# Redesigning a nanobody against an Hpt domain-containing protein

The target, an Hpt domain-containing protein from an Acidimicrobiia bacterium (possibly just one domain of it): MEPVTTLVFNEESALAVVGGDREFLGTILGIFLEELPKAIETIDSAVANDDDDAVQKAAHKLKGEAGAIGAEAVAVAAKDLNDSARDRNIAAFSDQWAALRAEIERLIPVIQPYTG

The starting nanobody: QVQLVESGGGLVQAGGSLRLSCAASGNIGDITVVGWYRQTPGSQRELVATITRRRGGGAGNTNYVDSVKGRFTISGDNAKNTVYLQMSSLKPEDTAVYYCNLADFLDGGFIFERYWGQGTQVTVSS

Modelled complex:
């Protein structure tokens, strides 16, 4: 079985969620981009404080948001951090947050053109 | 659940004005997107304007399709959970059934529910 490629942005999935409404998709992605700096700051602070409950909560939220908009690579990286936080594996936080941050940075230019 | 009540449609002469209202009731989250759509017989429903609303936020982000820019204004009243579409310089081509759509973002993420109103007829005579 060939490995499944995790997409930076799955447009087909995102369009399906909004019923094919491309204008509404642009609006949703715009909201995601507007909220993203706060999400980054929250996770960064929680990781810096070794606050596994705060990391778990923030990573879980981002995982759900990313999944809903077709940001599969971000969702997978957020799931990894969420799982480590649930398991109290604080040693993994720094590397997993760096990986998640990198996927967020890859995502932004891909979805920004949809927001107009 | 959320219910939407549209009002303000009617018959108006070209060059005239109408104000549509979309009042929302029920449990509404901290972030919503409200859009006005319009539809003529035989055509797909077309977006007209959107406003993104946040609890406690200032002016919401608005978007308009090119055909209505400068003529239509979408706005909201958070205290009344109501969104307005002020339509000015109306043309016969604006004749359509206008629908309000609300997307309510559920707690904890970008999972949302969309609700539609029943529509209000706008007829612009020559």
């Amino acid at each position: 079985m060939e490995p499944v490629t995790t997409l930076v942005f799955n447009e087909e999935s995102a369009l399906a969620v909004v019923g094919g409404d491309r204008e509404f998709l642009g609006t949703i992605l715009g909201i995601f981009l507007e909220e993203l700096p706060k999400a980054i700051e929250t996770i960064d602070s929680a990781v810096a404080n070794d606050d596994d409950d705060a990391v778990q909560k923030a990573a879980h939220k981002l995982k759900g948001e990313a999944g809903a908009i077709g940001a599969e690579a971000v969702a997978v990286a957020a799931k990894d951090l969420n799982d480590s936080a649930r398991d109290r594996n604080i040693a993994a936080f720094s590397d997993q947050w760096a990986a998640l941050r990198a996927e967020i940075e890859r995502l932004i230019p891909v979805i920004q053109p949809y927001t107009g | 659940q959320v219910q939407l009540v549209e009002s303000g449609g009617g018959l108006v002469q070209a060059g005239g004005s109408l104000r549509l209202s979309c009042a929302a009731s029920g449990n509404i989250g901290d972030i919503t997107v409200v859009g006005w759509y319009r539809q003529t017989p035989g055509s797909q429903r077309e977006l007209v304007a959107t406003i993104t609303r946040r609890r406690g936020g200032g002016a919401g982000n608005t978007n308009y399709v090119d055909s209505v820019k400068g003529r239509f204004t979408i706005s909201g009243d958070n205290a009344k959970n109501t969104v307005y579409l002020q339509m000015s310089s109306l043309k016969p081509e604006d004749t359509a059934v206008y629908y309000c759509n609300l997307a309510d973002f559920l707690d904890g993420g970008f999972i949302f529910e969309r609700y539609w109103g029943q529509g209000t007829q706008v007829t612009v005579s020559s």

The site is mostly helical. It offers a hydrophobic patch, including Val17, Phe24, Ile28, Ile31 and Phe32, alongside polar Thr27 and acidic Asp21, Glu23, Glu34, Glu35 and Glu65. The nanobody meets it with all three CDR loops and part of its framework. Numbering is sequential along each chain, without an antibody scheme.

Every structure and every effect on binding here is computed, not measured. Each candidate is built on the best design so far, the incumbent.

## G108S

The binder's Gly108, in CDR3, only grazes target Lys61. Relative to the incumbent, G108S is predicted to bind about the same, so the starting design stays.

Ser108 makes no lasting contact with the target, which suggests that its hydroxyl finds no partner there.

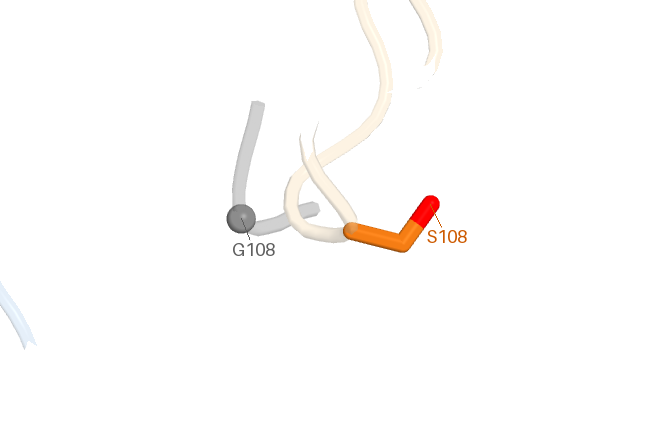
G108S, with the old binder laid onto the new pose, the old residue in gray and the new in orange; target residues, blue in close-ups, are too distant to draw. In every panel, a dashed line is a polar contact in that particular model; a bond that most other predictions lack is treated as absent in the text.

## G109L

Next along CDR3, Gly109 brushes target Glu65. Carrying G109L, the binder is expected to attach about as firmly as before, and the replacement is dropped.

Leu109 still only brushes Glu65. A hydrophobic side chain generally helps by becoming buried, and this one apparently buries little.

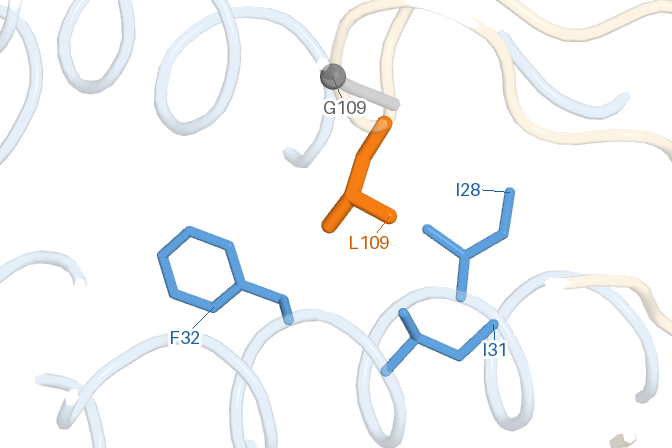
G109L, with the old binder laid onto the new pose, beside target Ile28, Ile31 and Phe32.

## T50N

The binder's Thr50, in CDR2, makes faint contact with target Thr27. In the prediction, the T50N variant performs better than the incumbent and takes its place.

Asn50 forms a hydrogen bond to Thr27. Asparagine's amide reaches farther from the backbone than threonine's hydroxyl, which probably lets it span the gap.

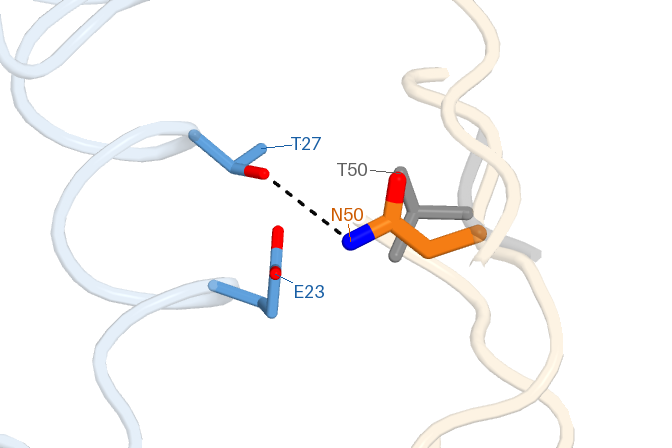
T50N with target Glu23 and Thr27.

## R54H+G108K

Arg54 in CDR2 forms salt bridges with target Glu34 and Glu35, while the binder's Gly108 skims target Lys61 and Glu65. Relative to the incumbent, R54H+G108K has about the same predicted binding and is not kept.

His54 only grazes the glutamates, and Lys108 finds no stable partner. The salt bridges may be worth little, as is common when water competes for the charges, though the replacements could also offset each other.

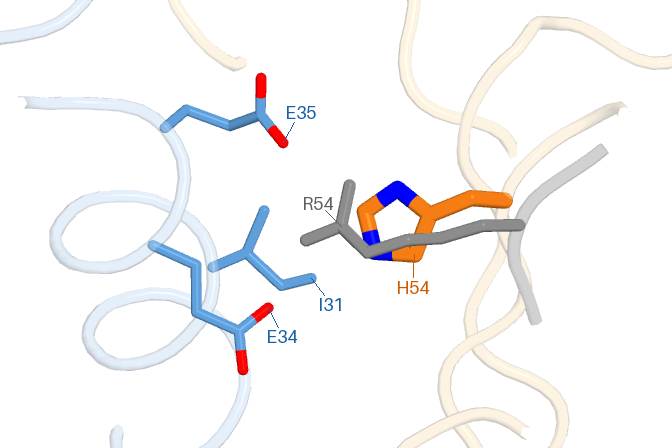
R54H with target Ile31, Glu34 and Glu35.

## R53I

Arg53, also in CDR2, has no persistent contact with the target. With R53I, the binder is expected to attach with much the same firmness, so the incumbent stands.

Ile53 does not engage the target either. Elsewhere, framework Tyr37 now packs against target Asp21, apparently to little effect.

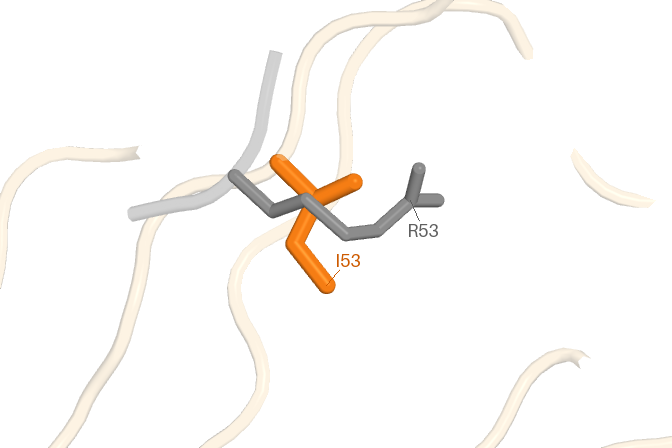
R53I, with no target residue near enough to draw.

## N50R

This candidate replaces the binder's Asn50, the hydrogen-bond partner of target Thr27. Against the target, the N50R variant is predicted to perform far worse than the incumbent, and Asn50 stays.

No reliable pose emerges, so there are no new contacts to read. Arginine is long and charged, and it may simply not fit a space that suits a compact amide, even on an acidic target.

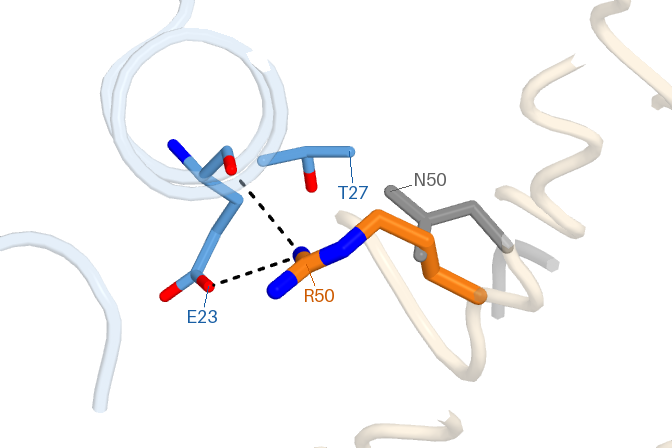
N50R with target Glu23 and Thr27.

## G29S+R53I

Neither Gly29 in CDR1 nor Arg53 in CDR2 keeps up any contact with the target. Relative to the incumbent, G29S+R53I is predicted to bind better, and both replacements are carried forward alongside T50N.

Ser29 and Ile53 make no lasting target contact either. The binder's Tyr37 gains packing against target Asp21, but that also happens with R53I alone, so the contacts do not explain the gain. The comparison points to Ser29, by itself or in concert with Ile53. Serine is less flexible than glycine and might steady CDR1.

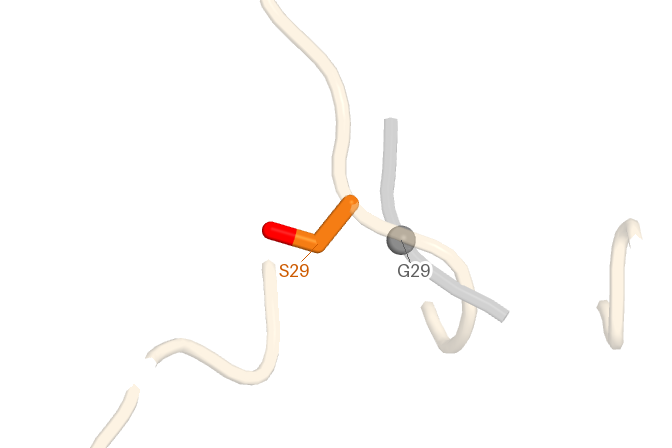
G29S, with no target residue within drawing distance.

## V33P

Val33 in CDR1 rests against target Phe24 and Thr27. Carrying V33P, the binder is expected to attach less firmly, so valine is retained.

Pro33 keeps those contacts and adds target Ile31, which the binder's own Ile31 now touches too. Added contacts do not account for a loss. Proline restricts the backbone and lacks an amide hydrogen, so the cost may lie in the nanobody's local structure.

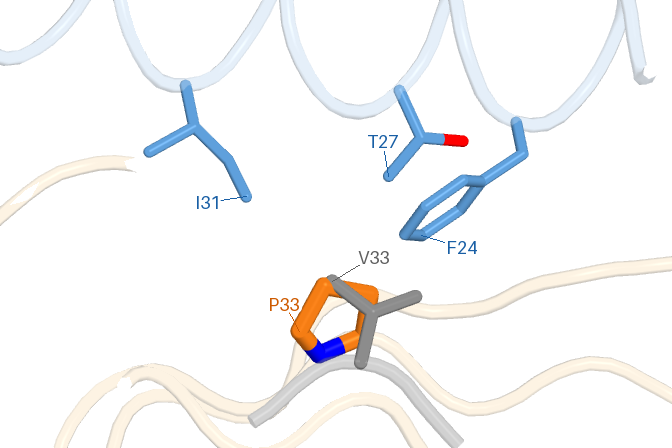
V33P with target Phe24, Thr27 and Ile31.

## G108Y

In the incumbent, Gly108 just reaches target Glu65. The G108Y variant performs on par with the incumbent in the prediction and is set aside.

Tyr108 lies against target Lys61, while the binder's Phe110 loses its contact with target Ile69. The gain and loss may cancel, or position 108 may matter little, which would also fit the results with serine and lysine.

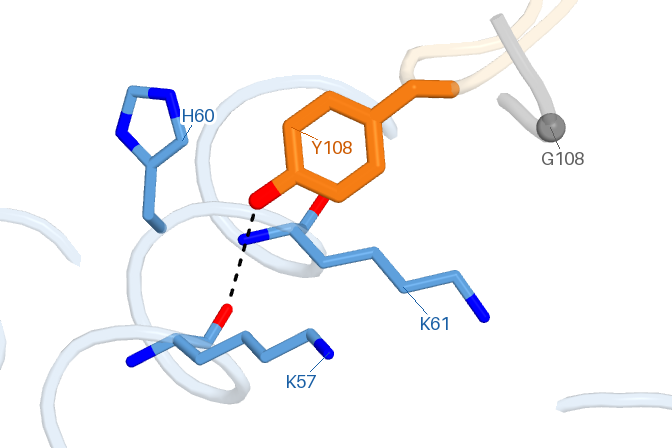
G108Y with target Lys57, His60 and Lys61.

## I31M

The binder's Ile31, in CDR1, has no regular partner on the target. Relative to the incumbent, I31M is predicted to bind better, and this candidate becomes the new incumbent.

Met31 lightly touches the target's Ile31. Methionine is longer and more flexible than isoleucine and may reach the edge of the hydrophobic patch more easily, although so faint a contact is at most a partial explanation.

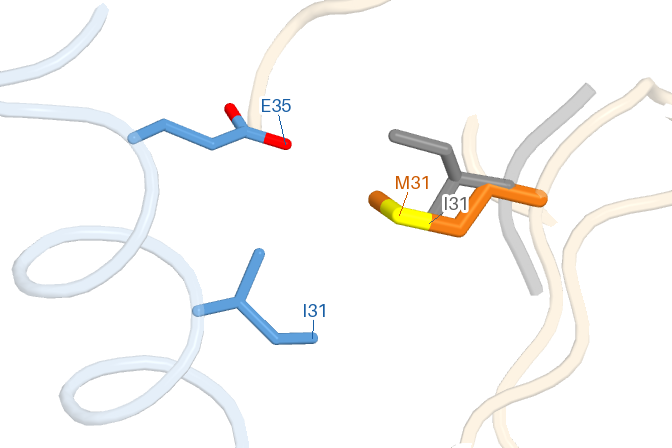
The binder's I31M with target Ile31 and Glu35.

## F112I

Phe112 in CDR3 nestles against target Val17, Phe24 and Ile28. With F112I, the binder is expected to hold the target less firmly, and the incumbent is unchanged.

Ile112 keeps Phe24 and Ile28 but no longer reaches Val17. The binder's Phe110 also loses target Ile28, Ile31 and Ile69 while picking up Gly64. The ring at 112 therefore seems both to cover the patch and to help position its neighbor.

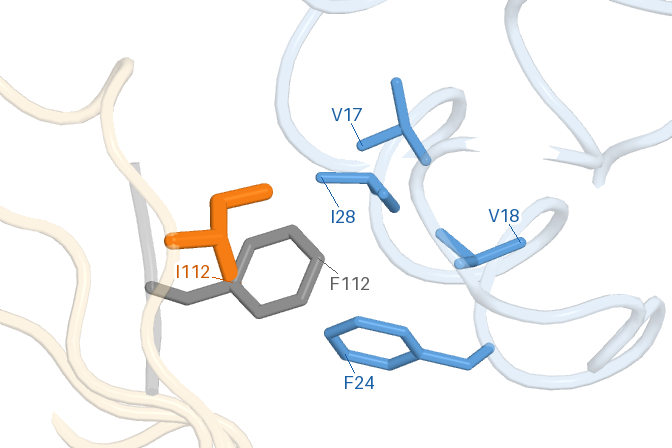
F112I with target Val17, Val18, Phe24 and Ile28.

## G108M+F110L

The binder's Gly108 grazes target Glu65, and its Phe110 spreads across target Ile28, Ile31, Phe32, Glu65 and Ile69. The G108M+F110L variant is predicted to perform about as well as the incumbent and is not adopted.

Met108 settles on no target residue. Leu110 holds on to Ile28, Phe32 and Glu65 but gives up the target's Ile31 and Ile69. A smaller hydrophobic side chain may be enough at 110, though leucine is not tested alone.

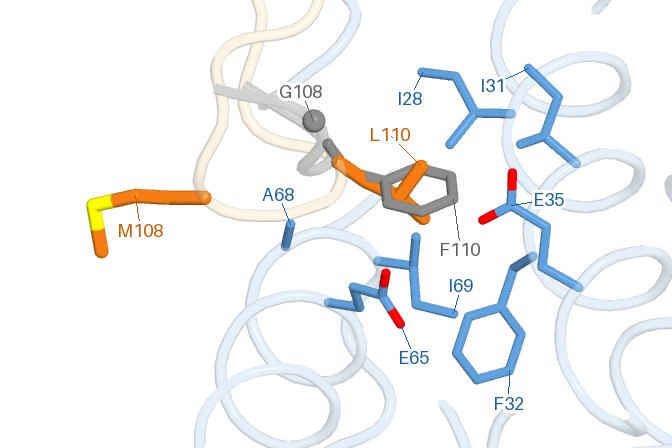
G108M+F110L with target Ile28, Ile31, Phe32, Glu35, Glu65, Ala68 and Ile69.

## N50G+F105Y

The binder's Asn50 hydrogen-bonds to target Thr27, and Phe105 in CDR3 sits against target Phe24 and Ile28. Relative to the incumbent, N50G+F105Y is predicted to bind far worse and is discarded.

This candidate cannot be placed on the target with confidence. Glycine removes the hydrogen-bonding side chain, while tyrosine would bring a hydroxyl to a nonpolar surface. Either or both could be responsible.

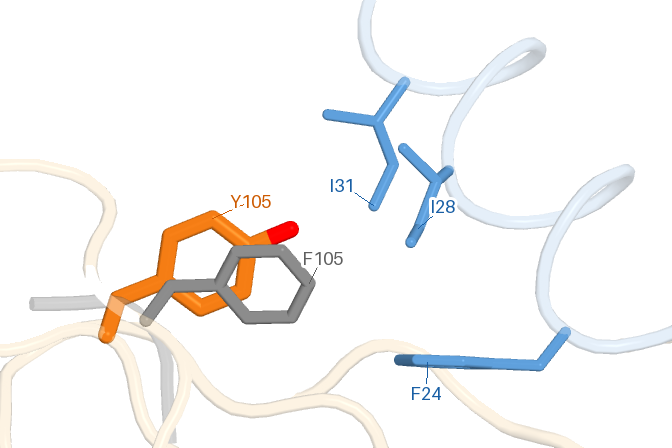
F105Y, with the variant laid onto the earlier design's pose, beside target Phe24, Ile28 and Ile31.

## R114Y

Arg114 in CDR3 forms a salt bridge with target Asp21 and leans on target Phe24. Carrying R114Y, the binder is expected to attach far less firmly, so arginine stays.

Tyr114 still meets Phe24, but the salt bridge is gone, and framework Tyr37 no longer packs against Asp21. Since the Phe24 contact survives, the likely cost is leaving that aspartate without its positive partner.

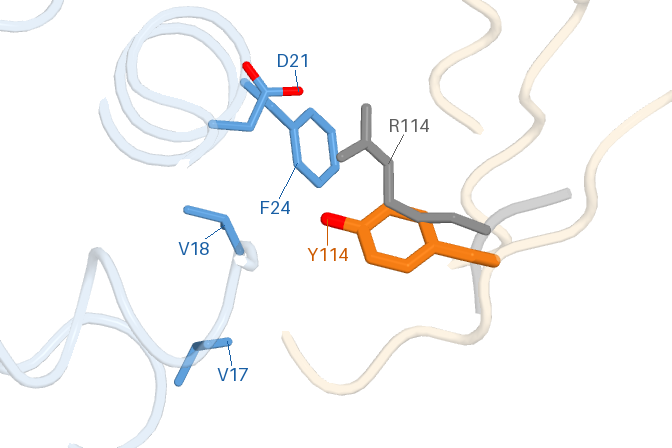
R114Y with target Val17, Val18, Asp21 and Phe24.

## A103I+F112W

In CDR3, Ala103 contacts target Phe24, and Phe112 covers target Val17, Phe24 and Ile28. In the prediction, the A103I+F112W variant performs far worse than the incumbent and is rejected.

There is no trustworthy pose to inspect. Both replacements add bulk around Phe24, so crowding is plausible, but neither can be singled out.

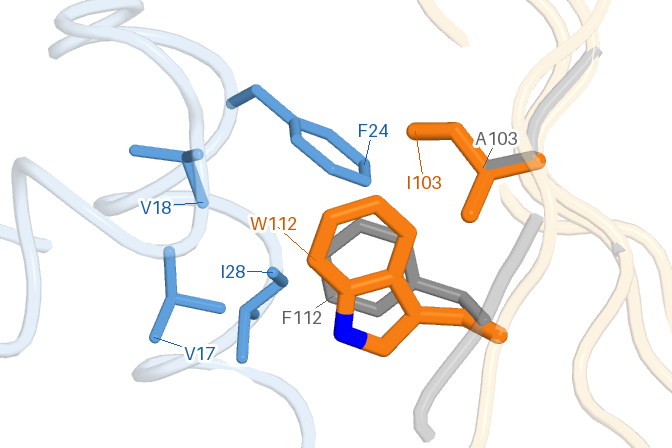
A103I+F112W, with the variant laid onto the earlier design's pose, beside target Val17, Val18, Phe24 and Ile28.

## G29S+I31M+T50N+R53I

The best design overall carries these four replacements: QVQLVESGGGLVQAGGSLRLSCAASGNISDMTVVGWYRQTPGSQRELVANITIRRGGGAGNTNYVDSVKGRFTISGDNAKNTVYLQMSSLKPEDTAVYYCNLADFLDGGFIFERYWGQGTQVTVSS

It is predicted to bind far better than the starting nanobody, with moderate confidence in the modelled interface.

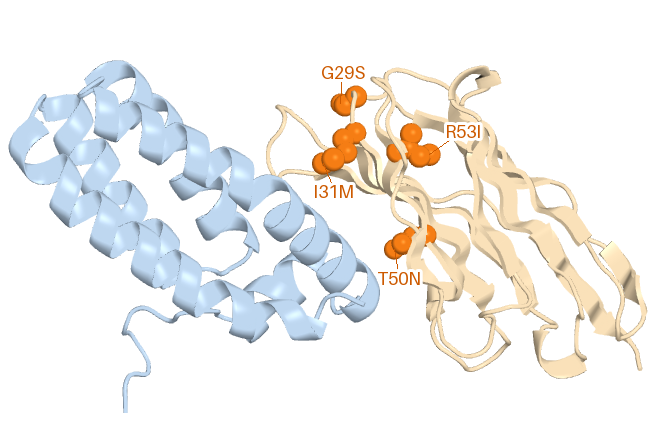
The whole final complex, with the target in pale blue, the binder in pale orange and the side chains that differ from the start as orange spheres.

## What this target wants from a binder

The predictions favor a closely fitted hydrophobic cover for target Phe24, Ile28 and their neighbors, supplied by the binder's Val33, Ala103, Phe105, Phe110 and Phe112. Phenylalanine is preferred to isoleucine at 112, whereas 110 appears to accept leucine.

Around that core, they favor specific polar partners: positively charged Arg114 and hydrogen-bonding Tyr37 for target Asp21, and the compact amide of Asn50 for target Thr27. Salt bridges from the binder's Arg54 look more dispensable. At the binder's periphery, Met31 and the pairing of Ser29 with Ile53 are favored despite little direct contact, while nothing tried at 108 or 109 brings a gain.

On the same computed evidence, the things to avoid in the binder are arginine at 50, proline at 33 and trading the charge at 114 for tyrosine. So are the combinations N50G+F105Y, which removes a hydrogen bond while making the core more polar, and A103I+F112W, which adds bulk around target Phe24.